# Minibinder variants against a Thioclava cytochrome c domain-containing protein

The target is a cytochrome c domain-containing protein from Thioclava.

Target sequence: MRRLDTHSGTALTGLVTALVLCASAAYPGSSDQQALFTSKQASSGHDVYKKHCADCHGSDLMGDAGPALAGKKFADSLDYSGMTGKQLYDFIAKHMPKDDPGELTDKQYLQTFAYLLCKNGFKPGDSAIDQKAIDAMDLQPLPDSSQPSCD

Starting binder sequence: MRVFKDPQDKFIALLIHEKLSDEYPDDSDEELAERFKEALKEQGFKFTDEEYDEAFEEMHEYMDDLKRRRR

The two are predicted to dock like this:
């Protein structure tokens, strides 16, 4: 009936630290950072999205005149086409906004892409998104649609 | 003629067209059209052969129009 709870407490301290370090190595083929963009980039991207994209894609990214840019429909669209992060970013930068393709600055395209990634479950961090990060990223599979702050 | 009614289906088709164009830069239009048709069939589209041809032309017209509007 009594457990040896007091005895197990003393042995865990050293092993837990070693295990945490091994897990942080992140070796399963991931060469990209967990965070591809900053919170500020995603927030600025939200402003760009509202001004230039939301009329067609919806304020919630669930689509309207244009396709959904989040959720299962969007995930399936990327999976069916086999898009990489680079290919998706290049498509957006070349073809969007539909009425005036290529009109945004490079900075605005990066900010918008950061917002798109955030709304699809990628978490922000301390590294700013840039072209090199996009070229090297693993876009698929998309993360679970957790709800990080993207504002 | 507009073959795609759902904007999500049109988006899928545009992405496939861009990806195949990048993967097979030496294809003729006829060769690319056949790859595009097979890719759409694989995704569950149920078009007639004529509709597949029109779908490919819709993508080309879309891309040409974008080129005319780019700065």
């Amino acid at each position: 009936m009594r457990r040896l709870d007091t005895h197990s407490g003393t042995a865990l301290t050293g092993l837990v630290t070693a295990l945490v370090l091994c897990a942080s190595a992140a070796y399963p083929g991931s060469s990209d950072q967990q965070a591809l963009f900053t919170s500020k980039q995603a927030s600025s991207g939200h402003d760009v999205y509202k001004k230039h994209c939301a009329d067609c894609h919806g304020s919630d990214l669930m689509g309207d005149a244009g396709p959904a840019l989040a959720g299962k429909k969007f995930a399936d669209s990327l999976d069916y086409s086999g898009m990489t992060g680079k290919q998706l970013y290049d498509f957006i930068a070349k073809h969007m906004p539909k009425d005036d393709p290529g009109e945004l600055t490079d900075k605005q395209y990066l900010q918008t892409f950061a917002y798109l990634l955030c709304k699809n479950g990628f978490k922000p961090g301390d590294s700013a998104i840039d072209q090199k990060a996009i070229d090297a990223m693993d876009l698929q599979p998309l993360p679970d649609s957790s709800q990080p702050s993207c504002d | 003629m507009r073959v795609f009614k759902d904007p999500q289906d049109k988006f899928i088709a545009l992405l496939i067209h861009e990806k195949l164009s990048d993967e097979y830069p030496d294809d003729s239009d006829e060769e690319l059209a056949e790859r595009f048709k097979e890719a759409l069939k694989e995704q569950g589209f149920k078009f007639t052969d004529e509709e597949y041809d029109e779908a490919f032309e819709e993508m080309h017209e879309y891309m040409d129009d974008l080129k005319r509007r780019r700065r």

All structures and binding effects described here are computed predictions, and none has been measured.

## 1. I12Y/L14Y

Both edits fall in the binder's first helix, where I12 rests against target S77 and Y80, and L14 against target F91. The variant comes out far behind the starting design in the prediction. It has no reliable binding pose. Two bulky rings may crowd this helix face, although neither edit can be blamed individually.

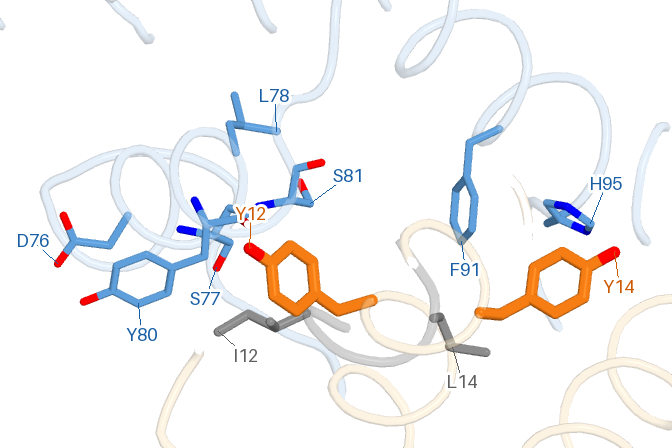
I12Y/L14Y overlaid on the earlier pose near target S77, Y80 and F91, with old side chains gray, new ones orange and target residues blue. The close-ups each come from a single predicted structure, whose polar contacts are dashed; the description keeps to bonds found in a majority of the models.

## 2. F11S/M63G

Binder F11, in helix 1, lies against target P67, F74, S77 and F91, while M63, in helix 3, meets target H95. The pair of edits is predicted to be harmful. No dependable pose emerges. Both remove nonpolar surface, and glycine may also loosen helix 3, so either could be responsible.

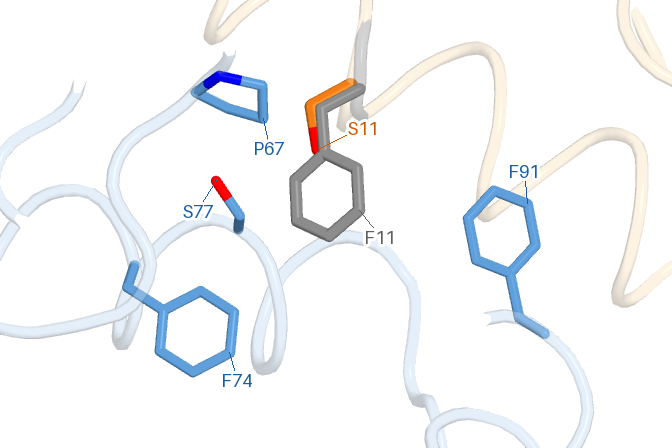
F11S with target P67, F74, S77 and F91.

## 3. P7F

Near the start of helix 1, binder P7 sits against the target loop formed by A65, G66 and P67. With phenylalanine here, the variant comes out behind in the prediction. Its placement is uncertain. A compact, rigid proline plausibly fits this loop better than a projecting aromatic ring.

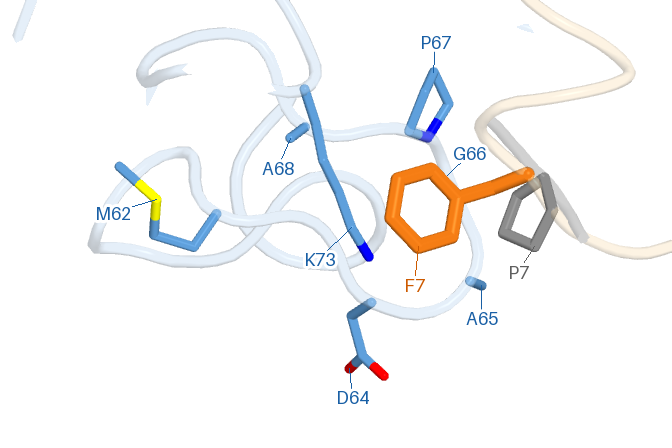
P7F overlaid on the earlier pose, beside target A65, G66 and P67.

## 4. M59I

Binder M59, in helix 3, has no consistent contact with the target. The edit is predicted to be helpful, and this variant becomes the incumbent, the best design so far and the basis for further edits.

I59 does not engage the target either. Elsewhere, binder Y62 now meets target K98, binder R70 meets target K94, and binder K10 no longer sits close to the like-charged target K98. Altered packing within the binder may account for these shifts.

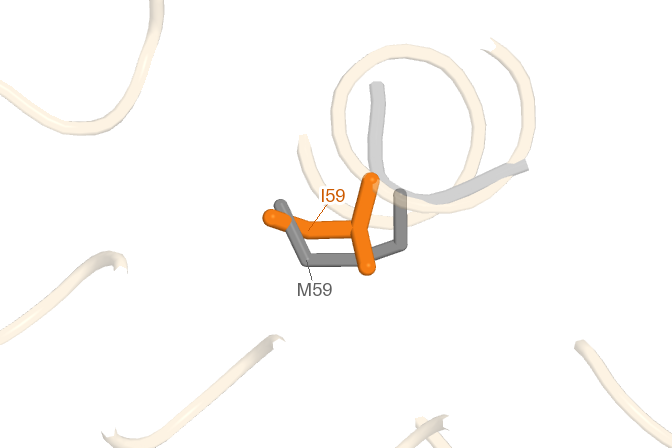
M59I, with no target residue near enough to be drawn.

## 5. K19I

Binder K19, in helix 1, hydrogen-bonds to the backbone of target G82. Isoleucine is predicted to be very harmful. The variant lacks a credible pose, and its short hydrocarbon side chain cannot supply that bond, which suggests that the lysine's polar tip matters.

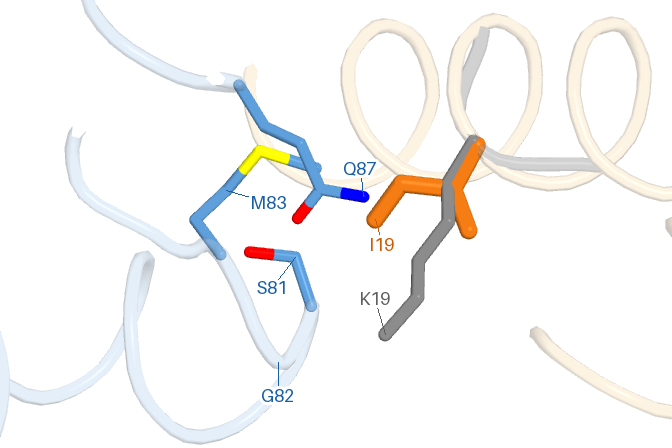
K19I overlaid on the earlier pose, near target S81, G82, M83 and Q87.

## 6. F11Y/R69F

In the incumbent, F11 contacts target P67, F74 and S77, and R69, in helix 3, hydrogen-bonds to the backbone of target K98. The prediction puts this variant far behind. No pose is well supported. Tyrosine may force a hydroxyl into a largely nonpolar site, and phenylalanine cannot replace the arginine's bond, but the two effects are not separated.

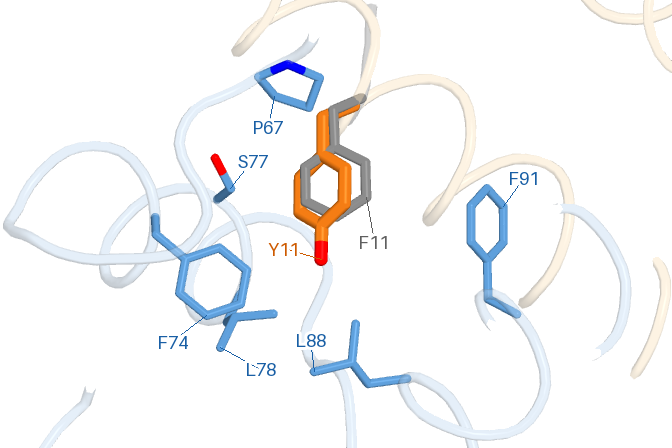
F11Y overlaid on the earlier pose, among target P67, F74, S77, L78 and F91.

## 7. K19R

This edit retains the positive charge of binder K19, the residue bonded to the target G82 backbone. The variant comes out far behind the incumbent in the prediction. Its position on the target is unresolved. Since isoleucine also fares poorly, the site seems to need the size and bonding geometry of lysine's amine, and charge alone appears insufficient.

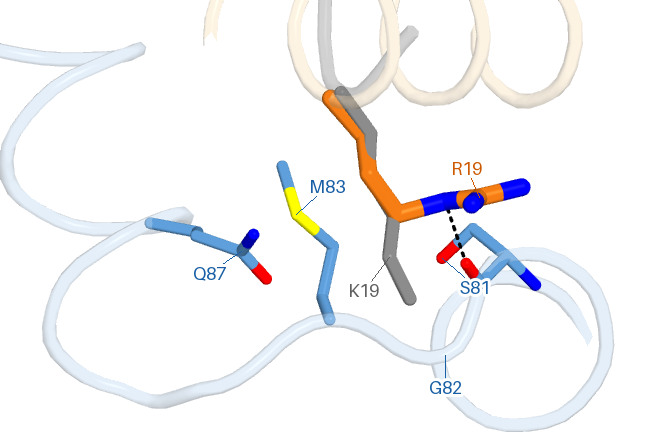
K19R beside target S81, G82, M83 and Q87.

## 8. K19R/Q43M

K19R is now paired with an edit in helix 2. Binder K19 bonds to target G82, while Q43 lies against target Y80 and hydrogen-bonds to its backbone. The combination is predicted to be very harmful. Again there is no trustworthy pose. K19R alone produces a large setback, so this says little about methionine except that it offers no rescue.

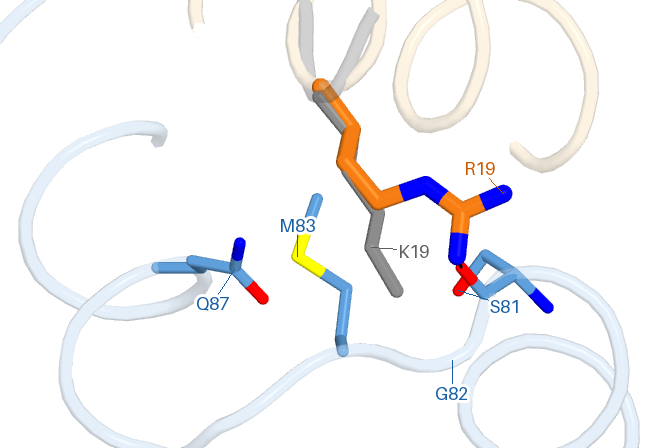
K19R, in the variant that also carries Q43M, near target G82 and Q87.

## 9. E18T/R70M

Binder E18, in helix 1, contacts target F91, and R70, in the C-terminal tail, contacts target K94 and P101. Together the edits come out behind in the prediction. T18 only grazes target F91, and M70 keeps target K94 but loses P101. Reduced reach at either position could explain the decline.

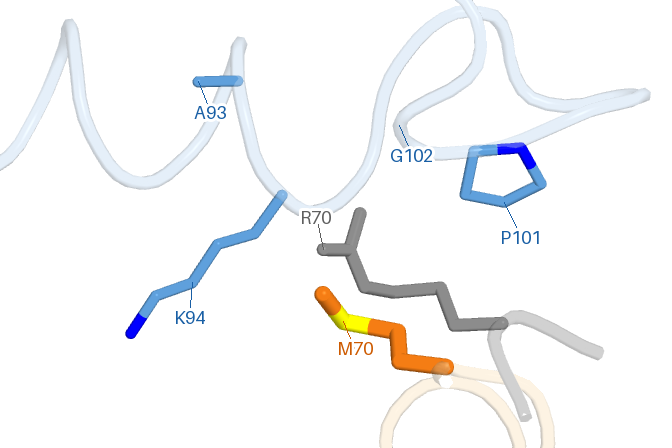
R70M with target A93, K94, P101 and G102.

## 10. H60K/K67E

Neither H60 nor K67, both in binder helix 3, touches the target consistently. The variant comes out ahead in the prediction and becomes the incumbent, retaining M59I.

K60 remains uninvolved, and E67 only brushes target H95, so direct contacts do not explain the gain. A negative charge may be more comfortable near target K94, but H60K could equally contribute.

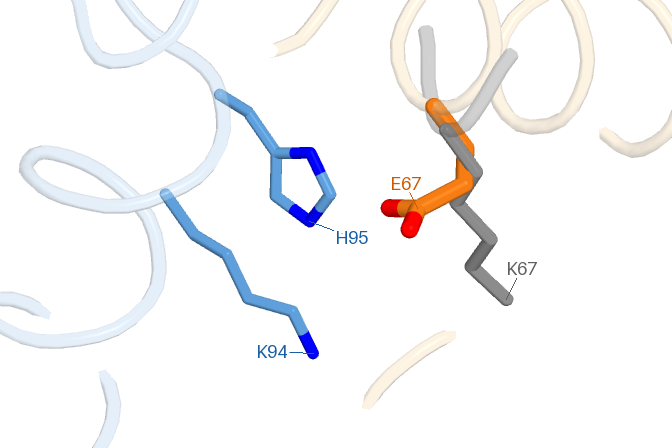
K67E near target K94 and H95.

## 11. F11I/R69L

Binder F11 contacts target P67, F74 and S77, while R69 bonds to the target K98 backbone and rests on target P101. These aliphatic replacements are predicted to be very harmful. The variant settles into no clear pose. Hydrophobicity apparently cannot substitute for the flat ring, the arginine's hydrogen bond, or both.

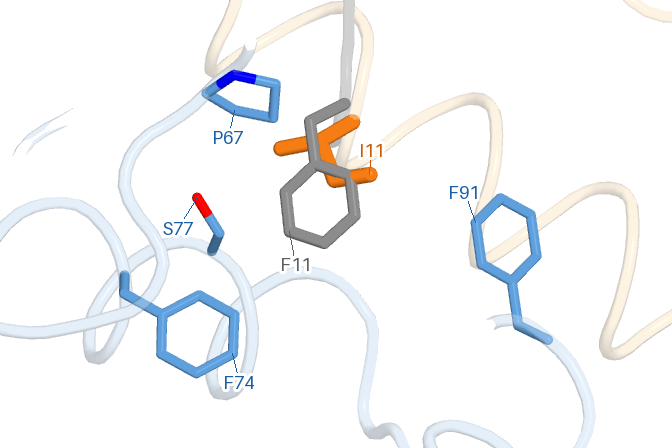
F11I with target P67, F74, S77 and F91.

## 12. Q8N

Binder Q8, early in helix 1, contacts target P67, A68 and K73, and hydrogen-bonds to both the A68 backbone and S77. Shortening it by one methylene leaves the variant far behind in the prediction.

The binder shifts, leaving N8 only faintly in touch with target M83 and Q87. Binder P7 loses target A65, I16 loses target S81, and K19 loses a hydrogen bond to target Q87. Glutamine's extra length probably helps hold helix 1 in place.

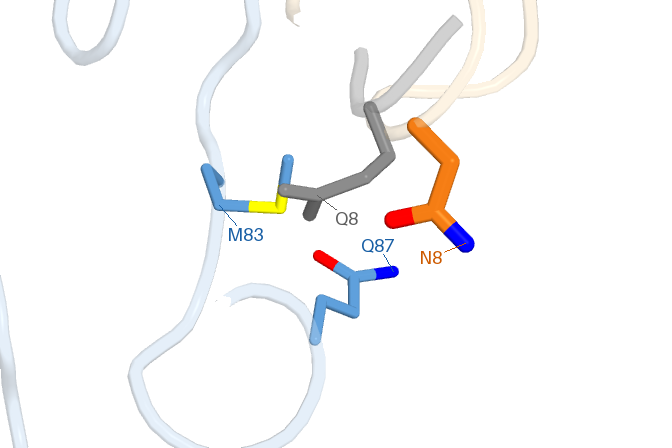
Q8N near target M83 and Q87, with the old binder overlaid on the new pose.

## 13. I12T

Binder I12 lies against S77 and Y80 on a target helix. Threonine is predicted to be helpful, and the edit is carried forward in a new incumbent.

T12 keeps both contacts and adds a hydrogen bond to target S77, while binder K19 gains packing against target Q87. The bonds from binder Q43 and R69 to the backbones of target Y80 and K98, respectively, are lost. Threonine likely suits the site because it keeps a branched shape while offering the serine a polar partner.

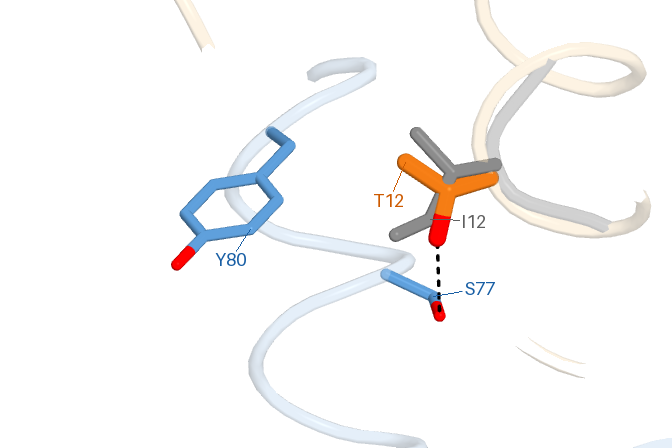
I12T against target S77 and Y80.

## 14. T12R

The incumbent's T12 hydrogen-bonds to target S77 and packs against both S77 and Y80. Arginine comes out behind in the prediction.

R12 still touches target S77 but loses the bond and the Y80 contact. Neighboring contacts rearrange, with binder L15 and I16 leaving target S81, and E18 leaving target F91. A long side chain seems to disturb how the helix sits, which would also fit the I12Y/L14Y result.

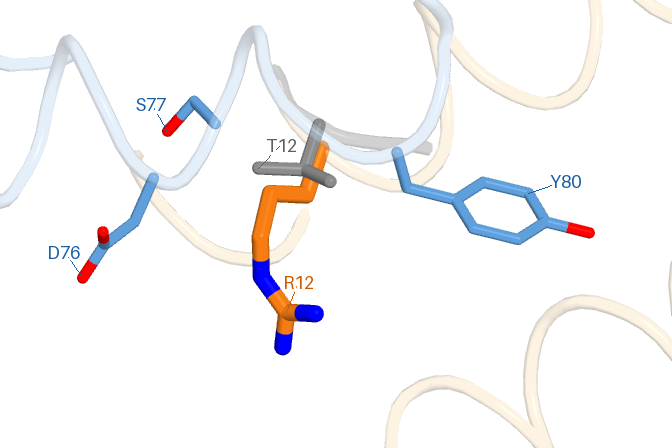
T12R near target D76, S77 and Y80.

## 15. L15S

Binder L15, midway along helix 1, packs against target S81 and M83. Serine is predicted to be harmless but brings no gain, so the incumbent stays.

The binder adopts a different pose, with S15 just skimming target P67 and S77. Because the arrangement changes, the tie does not show that leucine is dispensable in the incumbent's pose.

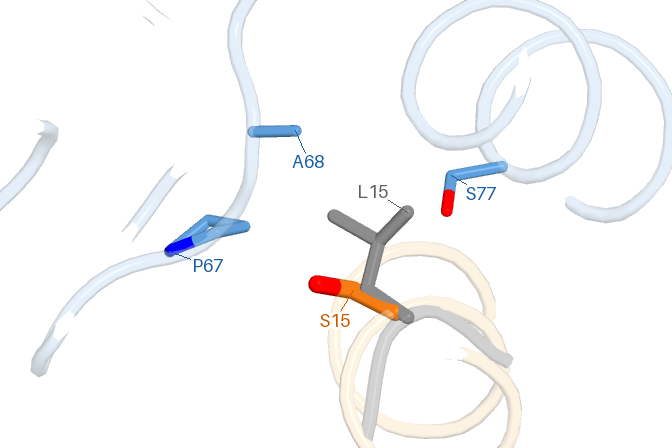
L15S near target P67, A68 and S77, with the old binder overlaid on the new pose.

## 16. E67N

Binder E67 makes only marginal contact with target H95. The asparagine variant comes out level in the prediction and is not retained. N67 has the same glancing contact. A negative charge therefore seems unnecessary here, and any benefit from K67E may have come from removing the lysine.

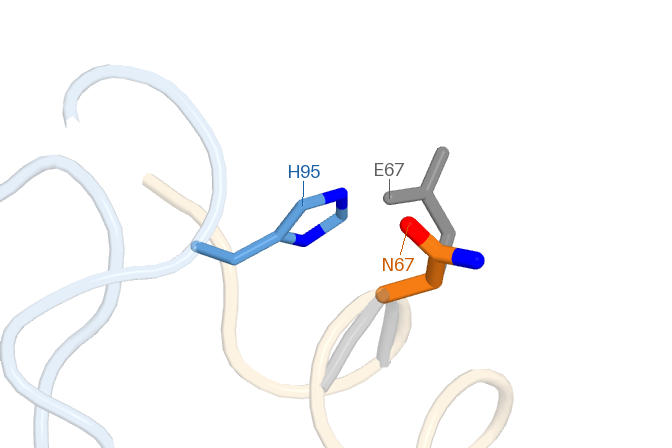
E67N beside target H95.

## 17. E18Y/Q43A

Binder E18 contacts target F91, and Q43 contacts target Y80. This variant comes out far ahead in the prediction, and both edits pass into the new incumbent.

Y18 spreads across target Q87, D90, F91 and H95, while A43 preserves the Y80 contact. Binder D22 gains a hydrogen bond to target Q87, and L15 moves from target S81 to S77. Binder R69 recovers its bond to the target K98 backbone but loses a salt bridge with target D99. The tyrosine's broad coverage of a partly aromatic, partly polar surface is a plausible cause, though neither edit is tested alone.

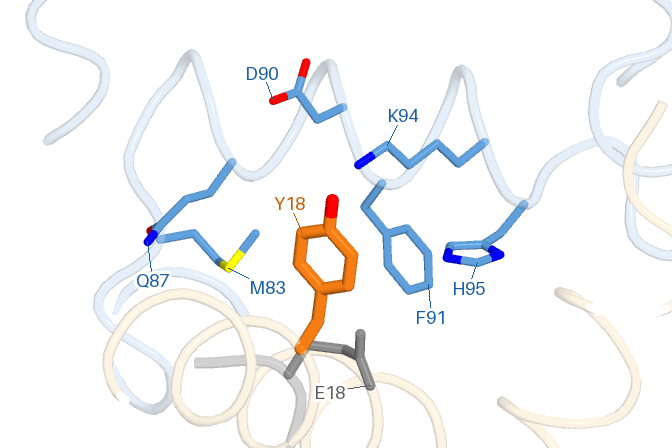
E18Y with target Q87, D90, F91 and H95.

## 18. Q8N/D22V

Binder Q8 packs against target P67, A68 and K73, bonding to S77 and the backbones of A68 and K73. D22, further along helix 1, bonds to target Q87. The edits are predicted to be harmful.

N8 stays at its site this time but loses the bond to the target K73 backbone, and V22 makes no lasting contact. Binder P7 loses target A65, and K19 loses its bond to target Q87. Salt bridges appear between binder D6 and target K73, and between binder R69 and target D99, but evidently do not compensate. Weaker hydrogen bonding at either end of the helix may be responsible.

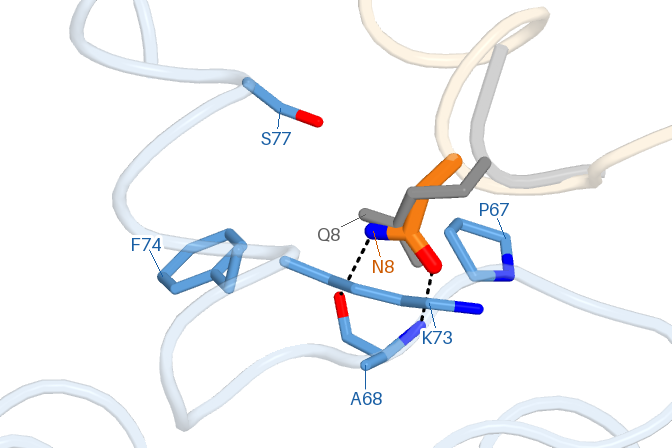
Q8N with target P67, A68, K73, F74 and S77.

## 19. E67W/R69Q

Binder E67 grazes target H95, while R69 rests on target P101 and bonds to the backbones of target K98 and D99. The prediction places this variant far behind the incumbent.

W67 finds no stable contact, and Q69 keeps P101 but loses the backbone bonds. Binder L66 also loses target K98, R70 loses target K94, and R71 loses its salt bridge with target D100. The C-terminal region appears to loosen without the arginine, although the bulky tryptophan may share responsibility.

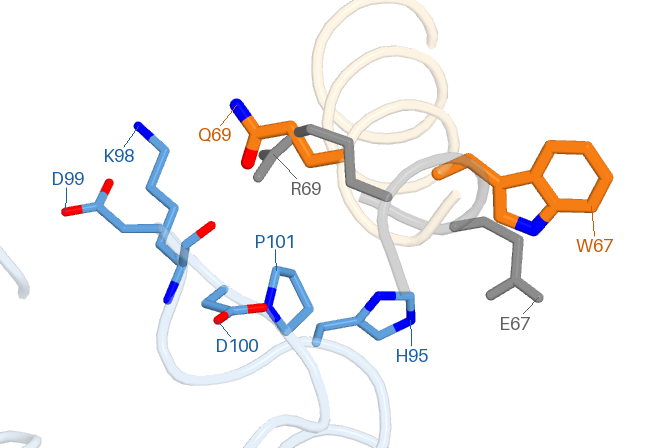
E67W/R69Q near target H95, K98, D99, D100 and P101.

## The best design and what the predictions favor

The best design is variant 17, which carries I12T/E18Y/Q43A/M59I/H60K/K67E. It comes out far ahead of the starting design in the prediction, with a confidently modelled interface.

Final binder sequence: MRVFKDPQDKFTALLIHYKLSDEYPDDSDEELAERFKEALKEAGFKFTDEEYDEAFEEIKEYMDDLERRRR

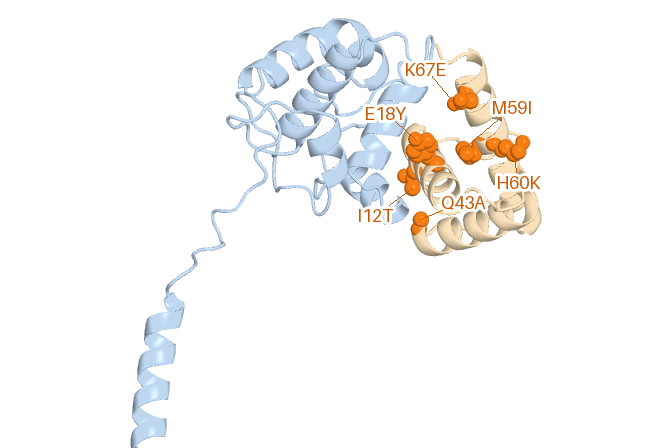
The final complex, with the target pale blue, the binder pale orange and side chains that differ from the start as orange spheres.

Binder helix 1 carries much of the interface. The predictions favor compact P7 against the target loop at A65 and G66, the full-length amide of Q8 for target A68, K73 and S77, and small, polar T12 beside target S77. They also favor lysine specifically at position 19, bonding to target G82 and Q87. Y18 covers the target surface from Q87 to H95, though its predicted benefit is shared with Q43A. F11 appears worth keeping against target P67 and F74, with the caveat that every replacement accompanies another edit. L15 and I16 add nonpolar packing, and D22 adds a bond to target Q87.

Helix 3 and the tail form a second patch. Binder Y62, M63 and L66 pack around target F91, H95 and K98, while R69 and R71 offer long, positive side chains to the target loop from K98 to P101. Every variant lacking R69 falls far behind in the prediction, though each carries a second edit. Position 67 accepts glutamate or asparagine, and M59I shows that edits away from the contact surface can also improve predicted binding.

The predictions argue against bulky residues at binder positions 7 and 12, shortening Q8, and replacing K19, even with arginine. More tentatively, they discourage altering F11 or giving up the backbone hydrogen bonds made by R69.